# Mutating a minibinder against a fungal dehydratase

A tryptophan on a helix, close to an accessible β-strand, marks this site on 4a-hydroxytetrahydrobiopterin dehydratase from *Pseudozyma flocculosa*. Every structure and outcome described here was computed, and none was confirmed by experiment.

Target sequence: MSSTGGRVSGSNPLPSKCEPCSRSAVPLGADEVEGLLQALDGWYLSPQPQTLRSAKQPNPDGLKKSFKFKDWSTAQTFVNALGQEAEAEGHHPAIMVEWGRVSVWWWSHSIKGLHKNDFIMASRTDMLAERADGYKPLKPKTP

Starting binder, 64 residues: MKIFGFEIPKSNHSILIFNKDGDIKAIAADEKGKVYLINLTKKTIKEIKASDLGIDPKDINRVD

Modelled complex:
Amino acid sequence: MSSTGGRVSGSNPLPSKCEPCSRSAVPLGADEVEGLLQALDGWYLSPQPQTLRSAKQPNPDGLKKSFKFKDWSTAQTFVNALGQEAEAEGHHPAIMVEWGRVSVWWWSHSIKGLHKNDFIMASRTDMLAERADGYKPLKPKTP
Amino acid sequence: MKIFGFEIPKSNHSILIFNKDGDIKAIAADEKGKVYLINLTKKTIKEIKASDLGIDPKDINRVD
């Protein structure tokens, strides 16, 4: 059972704004990732899309979540809003757009791993989806 | 279909959007397996071969 709330034991609070990510920064450790991940709903570690993976060196996992939408048009609107947020923060996800579904991966390419910025952006992605027309949350409502 | 201010060819297939070399790019495949590399920042589009990416055309933009 996932706990509610945005804070997790054993890690610093997530800032609301992305920070510059040094190319020498150390990726978050497994315990840090697990703790931060528990504060998110429905995000999980997943390989990057096959098209982006290097045949010579596998890329590390990213934070992934899929968002369902009514149709192409509502999915497109969500993707464009996400792109505006990513540009404003200088941190960009991989986005797979399919009919009625948008899959989003966050990772920090410069350190080939996960950074607190990835979790900040994952949380913002959730907020954008909750405000998006046509979004179908993963948990159905009980009639 | 318009993504980030750029008109992408109509497709019933998936579109992968990503950042590379400071530009926002996309890879899309049409129903006949033609693959396009799109630079959304510079607003260009070029047909490429899936083999140029080291993958089978049917695997373009597959999730998992």

In the starting model, the binder's third strand paired with target Ile95 and Val97, while its N-terminal residues lay against the helical stretch from target Trp72 to Gly83. Each mutant was compared with the working design, the best binder up to that point. All mutations were in the binder.

## Ile17 to Leu

Changing Ile17 to Leu reduced predicted binding. Ile17, in the third strand, had made a backbone hydrogen bond with target Ile95, and the mutant had no reliable pose. Leucine lacks isoleucine's β-branch, which favors strands, so the pairing may have suffered.

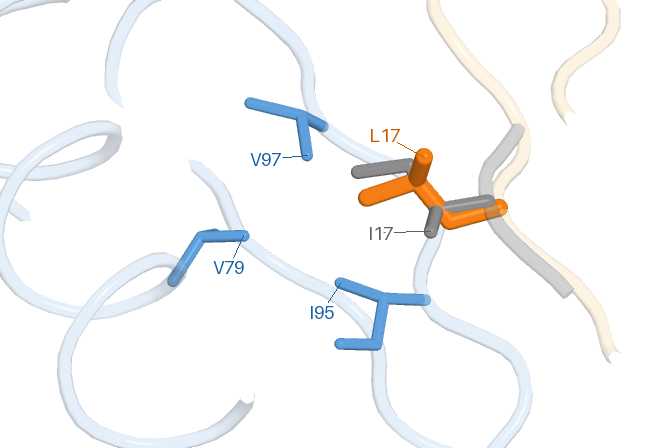
Ile17 to Leu near target Val79, Ile95 and Val97, with the old side chain gray, the new one orange and target residues blue. Dashes in these pictures mark polar contacts in a single prediction; a bond that most other predictions lack is treated as absent in the text.

## Phe4 to His

The Phe4 to His mutant ranked lower. This loop phenylalanine had covered target Val79, Asn80 and Gly83, with its backbone hydrogen-bonded to Asn80. With histidine, the binder could not be placed confidently. Glycine leaves a hollow on a helix, which a smaller, more polar ring probably fills less well.

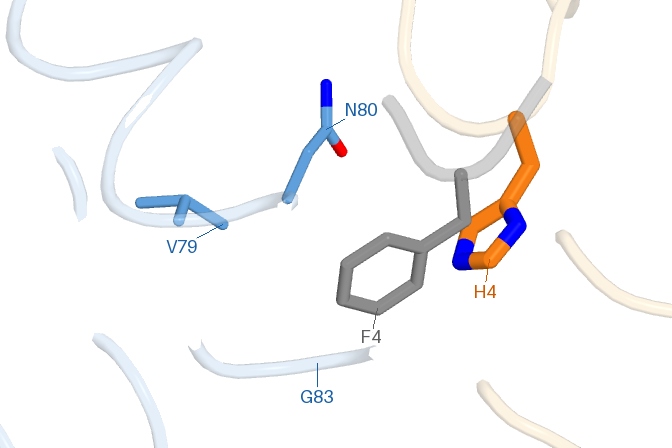
Phe4 to His beside target Val79, Asn80 and Gly83.

## Phe18 to Leu

Replacing Phe18 with Leu was predicted to be damaging. In the third strand, the ring had rested on target Leu52, whereas leucine met Ala94. Binder Leu16 also lost target Thr51. New contacts, from binder Ile3 to target Gln76 and binder Asn19 to target His109, apparently did not compensate.

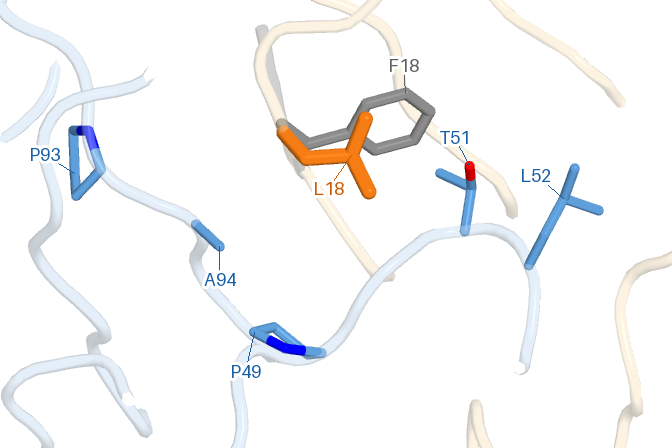
Phe18 to Leu among target Pro49, Thr51, Leu52, Pro93 and Ala94.

## Ile15 to Glu

Predicted binding fell sharply when Ile15 became Glu. This strand residue had lain against target Trp72 and paired through its backbone with target Val97. No dependable pose remained, plausibly because a carboxylate is costly to bury beside an indole ring.

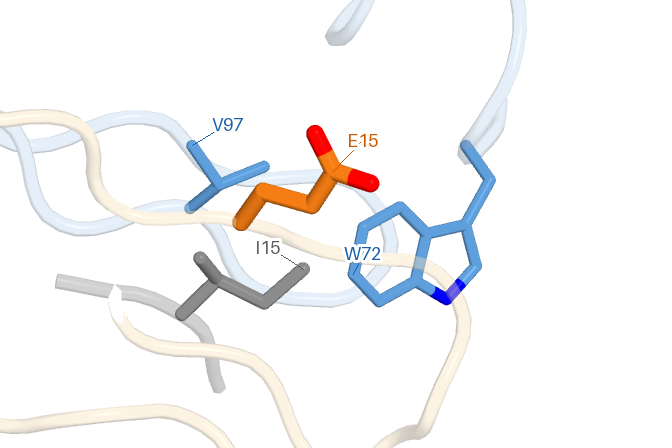
Ile15 to Glu, overlaid on the earlier pose, with target Trp72 and Val97.

## Leu16 to Asp

Leu16 to Asp ranked far lower. From the third strand, leucine had nestled among target Pro49, Thr51, Leu52 and Met96, but the mutant's placement was uncertain. Short, charged aspartate is a likely mismatch for this largely nonpolar patch.

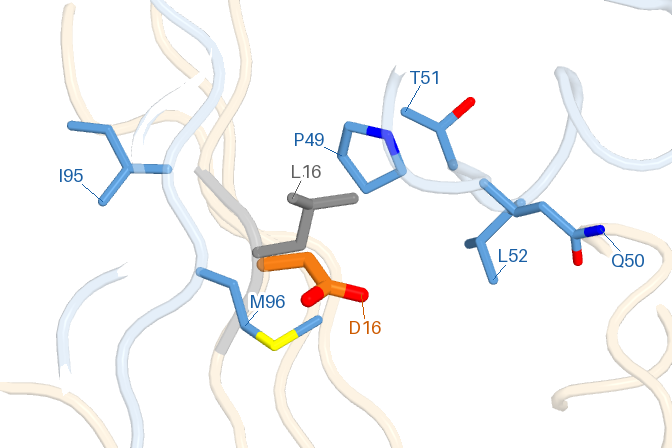
Leu16 to Asp with target Pro49, Gln50, Thr51, Leu52, Ile95 and Met96.

## Phe18 to Val

Mutating Phe18 to Val was expected to reduce affinity greatly. Where phenylalanine had reached target Leu52, valine gave no trustworthy complex. Valine suits strands, so the loss more likely reflected its small size.

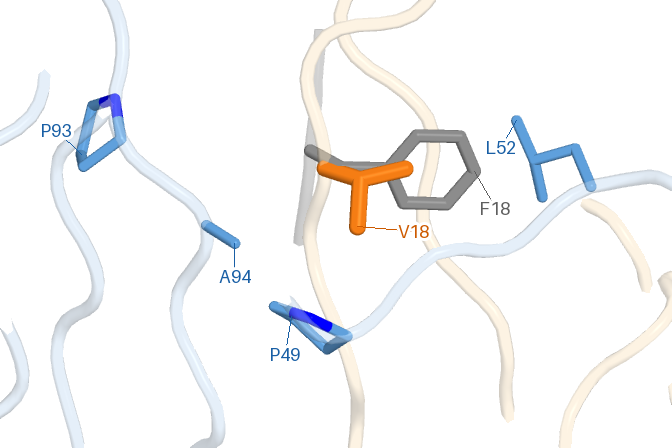
Phe18 to Val near target Pro49, Leu52, Pro93 and Ala94.

## Glu31 to Asp

Glu31 to Asp improved predicted binding, and this mutant became the working design. Neither acid made steady contact with the target from this loop, and binder Val63 lost its contact with target Met96. The contacts did not explain the gain.

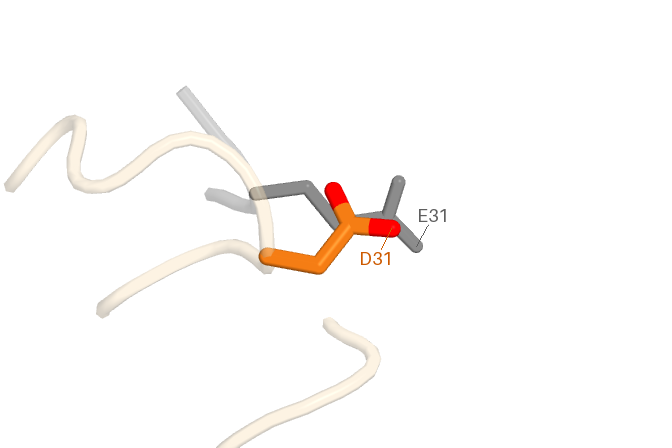
Glu31 to Asp, with no target residue close enough to draw.

## Phe4 to Leu

With Phe4 changed to Leu, the binder ranked lower. Leucine kept the backbone hydrogen bond to target Asn80 and still lay over Asn80 and Gly83, but it no longer reached Val79. Together with the histidine result, this suggested a need for both breadth and hydrophobicity.

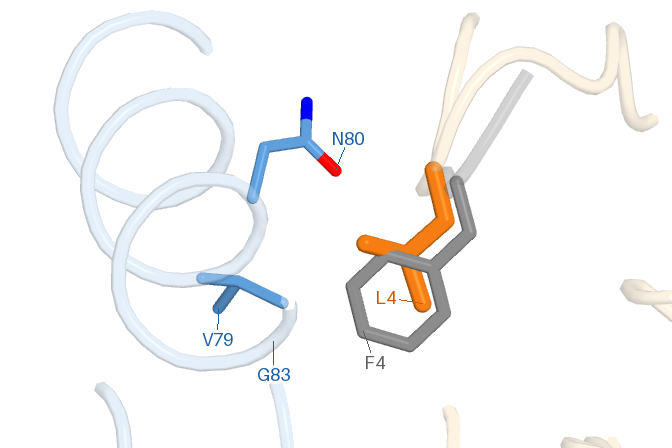
Phe4 to Leu against target Val79, Asn80 and Gly83.

## Ile3 to Val

Shortening Ile3 to Val was predicted to be severely damaging. In the working design, this first-strand isoleucine had leaned on target Val79, while valine only grazed Asn80. One carbon may have made the difference in reaching the helix's nonpolar surface.

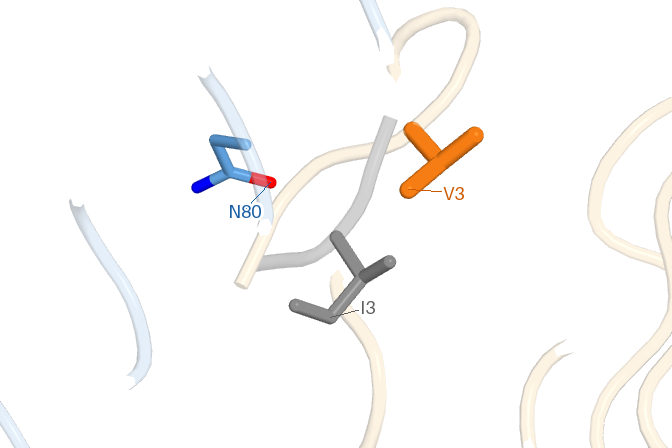
Ile3 to Val near target Asn80, with the old binder overlaid on the new pose.

## Phe18 to Leu, with Asp31 present

On the Asp31 background, Phe18 to Leu greatly reduced predicted binding. Leucine again traded target Leu52 for Ala94, and the pose shifted. Binder Leu16 also lost Leu52, and binder Asn19 lost its hydrogen bond and packing with target His92. The ring may help position its neighbors.

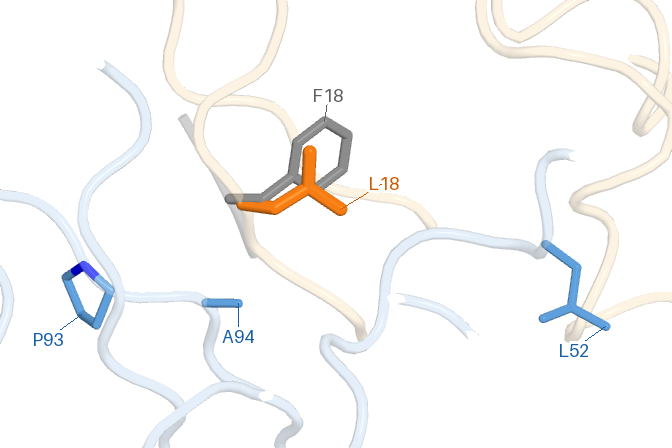
Phe18 to Leu with target Leu52, Pro93 and Ala94.

## Ile17 to Trp

The Ile17 to Trp mutant ranked far lower. Isoleucine had paired with target Ile95, but tryptophan left the binding mode unresolved. Like leucine, it has no β-branch, and its bulk may also have crowded the paired strands.

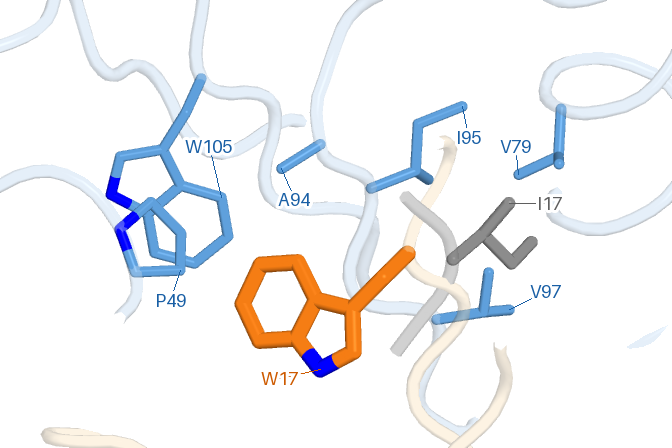
Ile17 to Trp among target Pro49, Val79, Ala94, Ile95, Val97 and Trp105.

## Phe4 to Thr and Ile15 to Thr

Changing both Phe4 and Ile15 to Thr was expected to reduce affinity steeply. The original side chains had covered target Val79, Asn80, Gly83 and Trp72, and no credible pose emerged without them. Both replacements were smaller and more polar, but their effects could not be separated.

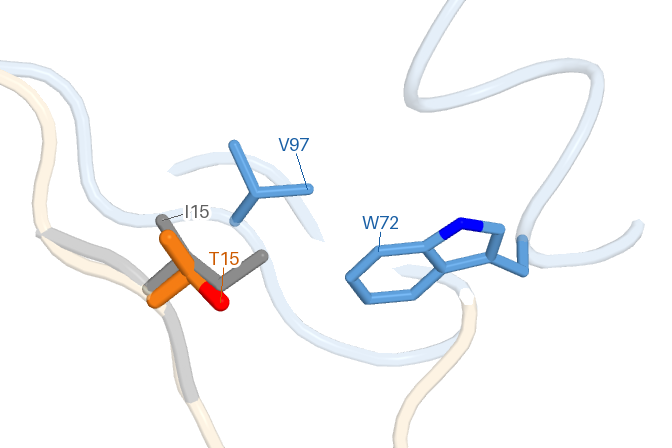
Ile15 to Thr beside target Trp72 and Val97.

## Asn12 to Val

Asn12 to Val was predicted to be advantageous and was carried forward. The loop asparagine had no steady target contact, and valine merely brushed target Trp72. Elsewhere, binder Ile17 gained packing with target Ile95 and binder Val63 regained target Met96, although binder Asn19 lost its hydrogen bond to target His92. The benefit may have come indirectly, from a better-seated strand.

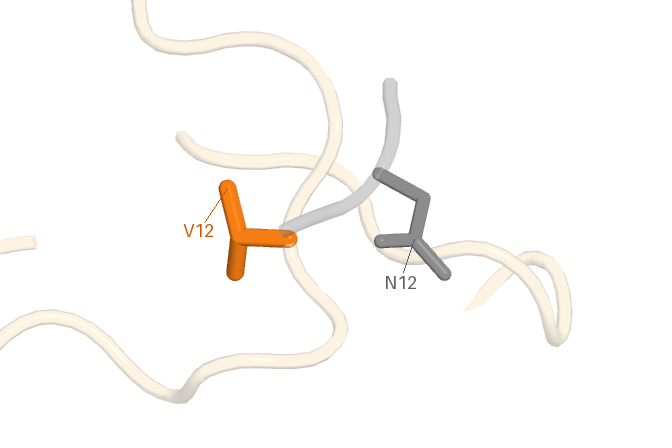
Asn12 to Val, with the old binder overlaid on the new pose and no target residue close enough to draw.

## Leu16 to Asp, with Val12 and Asp31 present

Leu16 to Asp again ranked far lower. This time a pose was obtained, in which aspartate kept target Thr51 and Met96 but lost Pro49 and Leu52. Binder Asn61 also lost Met96. The pattern supported a need for a longer, nonpolar side chain.

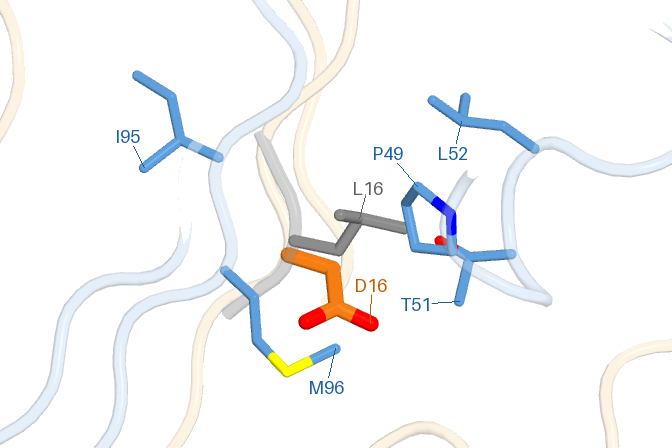
Leu16 to Asp with target Pro49, Thr51, Leu52, Ile95 and Met96.

## His13 to Ser

His13 to Ser left predicted binding essentially unchanged and was not adopted. Both residues, in the third strand, only skimmed target Trp72, Val97, Glu98 and Trp99, so the imidazole probably contributed little. Binder Val63 gained target Glu98, while binder Asp59 lost target Gln50.

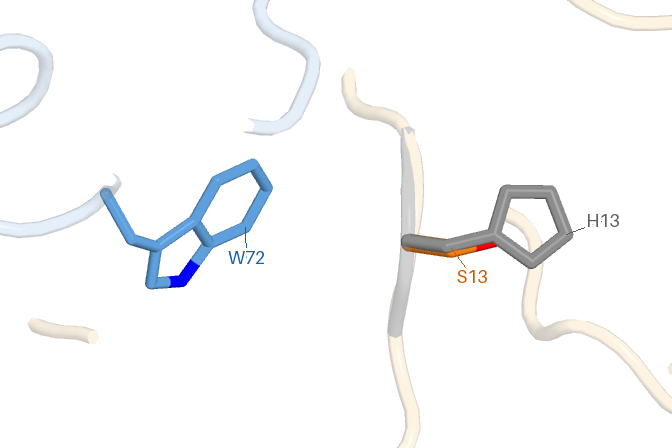
His13 to Ser near target Trp72.

## Lys2 to Leu and Asp64 to Glu

Lys2 to Leu with Asp64 to Glu was predicted to be tolerated, without gain, so the working design stayed. First-strand position 2 kept its hydrogen bonds to target Gln76 and Asn80, which used its backbone rather than its side chain. The terminal aspartate had lightly touched target Arg53 and Lys64, while glutamate grazed only Lys64.

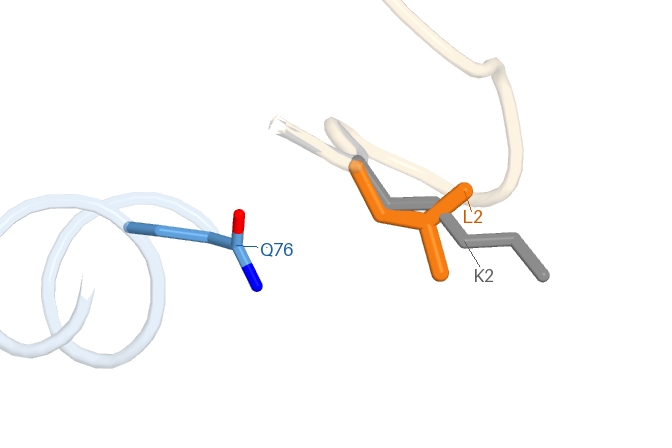
Lys2 to Leu beside target Gln76.

## Lys2 to Arg and Asn61 to Phe

Lys2 to Arg with Asn61 to Phe was expected to enhance affinity, and both entered the working design. Arginine preserved the backbone bonds to target Gln76 and Asn80. In the C-terminal loop, phenylalanine lay on target Met96 as asparagine had, but position 61 lost its backbone hydrogen bond to target Thr51.

Binder Ile60 took over that bond, and binder Arg62 gained backbone pairing and packing with target Gln50. Binder Asp59 and Val63 lost target Gln50 and Met96, respectively. Aromatic rings pack well on methionine, which may have reseated the loop, though neither mutation was tested alone.

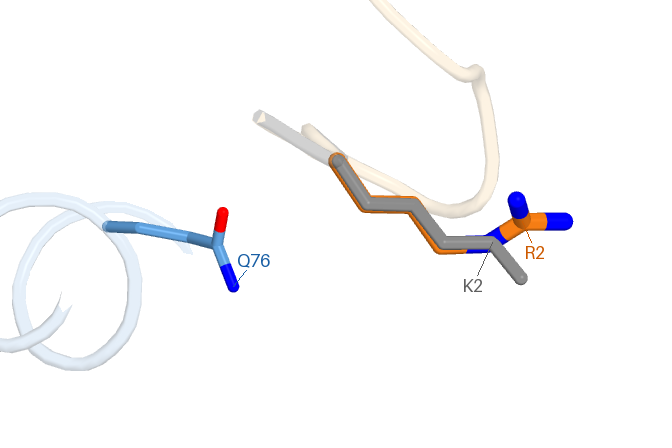
Lys2 to Arg beside target Gln76.

## Arg2 to Lys, His13 to Ser and Ala29 to Gln

Combining Arg2 to Lys, His13 to Ser and Ala29 to Gln gave a mutant that ranked higher and was kept. Position 2 retained its backbone bonds to target Gln76 and Asn80, and position 13 its glancing contacts. Position 29, in the fourth strand, had no steady target contact before or after. Ser13 alone had earlier been neutral, and the contacts left this improvement unexplained.

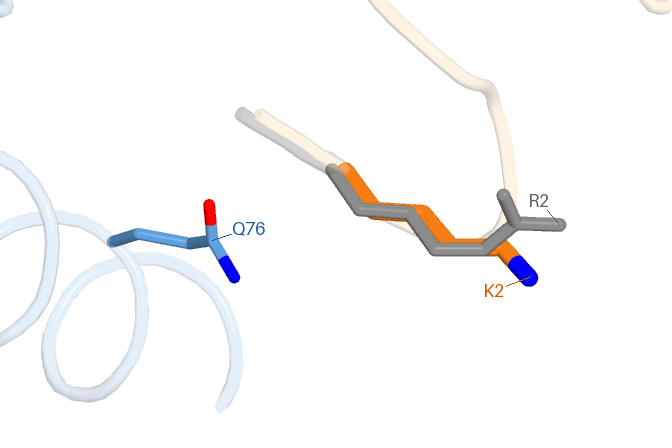
Arg2 to Lys beside target Gln76.

## The final design

That last mutant was the best overall, ranking far above the start with a confidently predicted interface. It carried Val12, Ser13, Gln29, Asp31 and Phe61, with Lys2 restored.

Final sequence: MKIFGFEIPKSVSSILIFNKDGDIKAIAQDDKGKVYLINLTKKTIKEIKASDLGIDPKDIFRVD

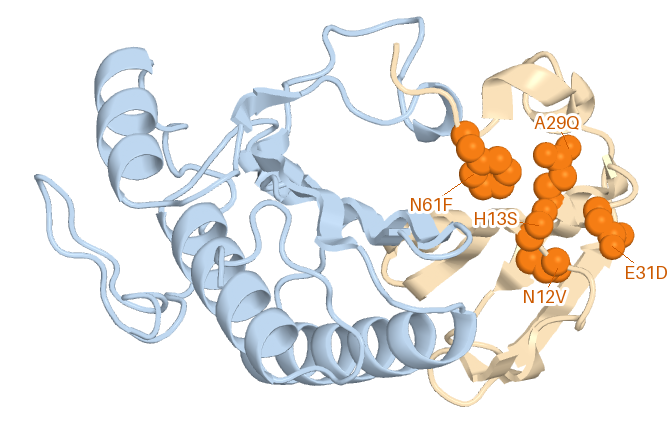
The final complex, with the target pale blue, the binder pale orange and side chains that differ from the start as orange spheres.

## What this target wants from a binder

The predictions favor a hydrophobic binder strand paired with target Ile95 and Val97. Along it, they prefer isoleucine at 15 and 17, leucine at 16 against target Pro49, Leu52 and Met96, and phenylalanine at 18 reaching Leu52. Binder Asn19 met target His92 in the final model, though that hydrogen bond came and went.

At the target helix, they favor binder Ile3 reaching Val79 and the broad ring of Phe4 over Val79, Asn80 and Gly83. Binder positions 2 and 13 appear permissive. The C-terminal loop's backbone bonds to target Gln50, Thr51 and Arg53, with binder Phe61 on target Met96, completed the best model, although the ring's own contribution is uncertain.

The predictions argue against acidic side chains at binder positions 15 and 16, smaller ones at 3, 4 and 18, and leucine or tryptophan at 17. Even conservative swaps at these positions reduced predicted binding, while the gains came from mutations outside this core.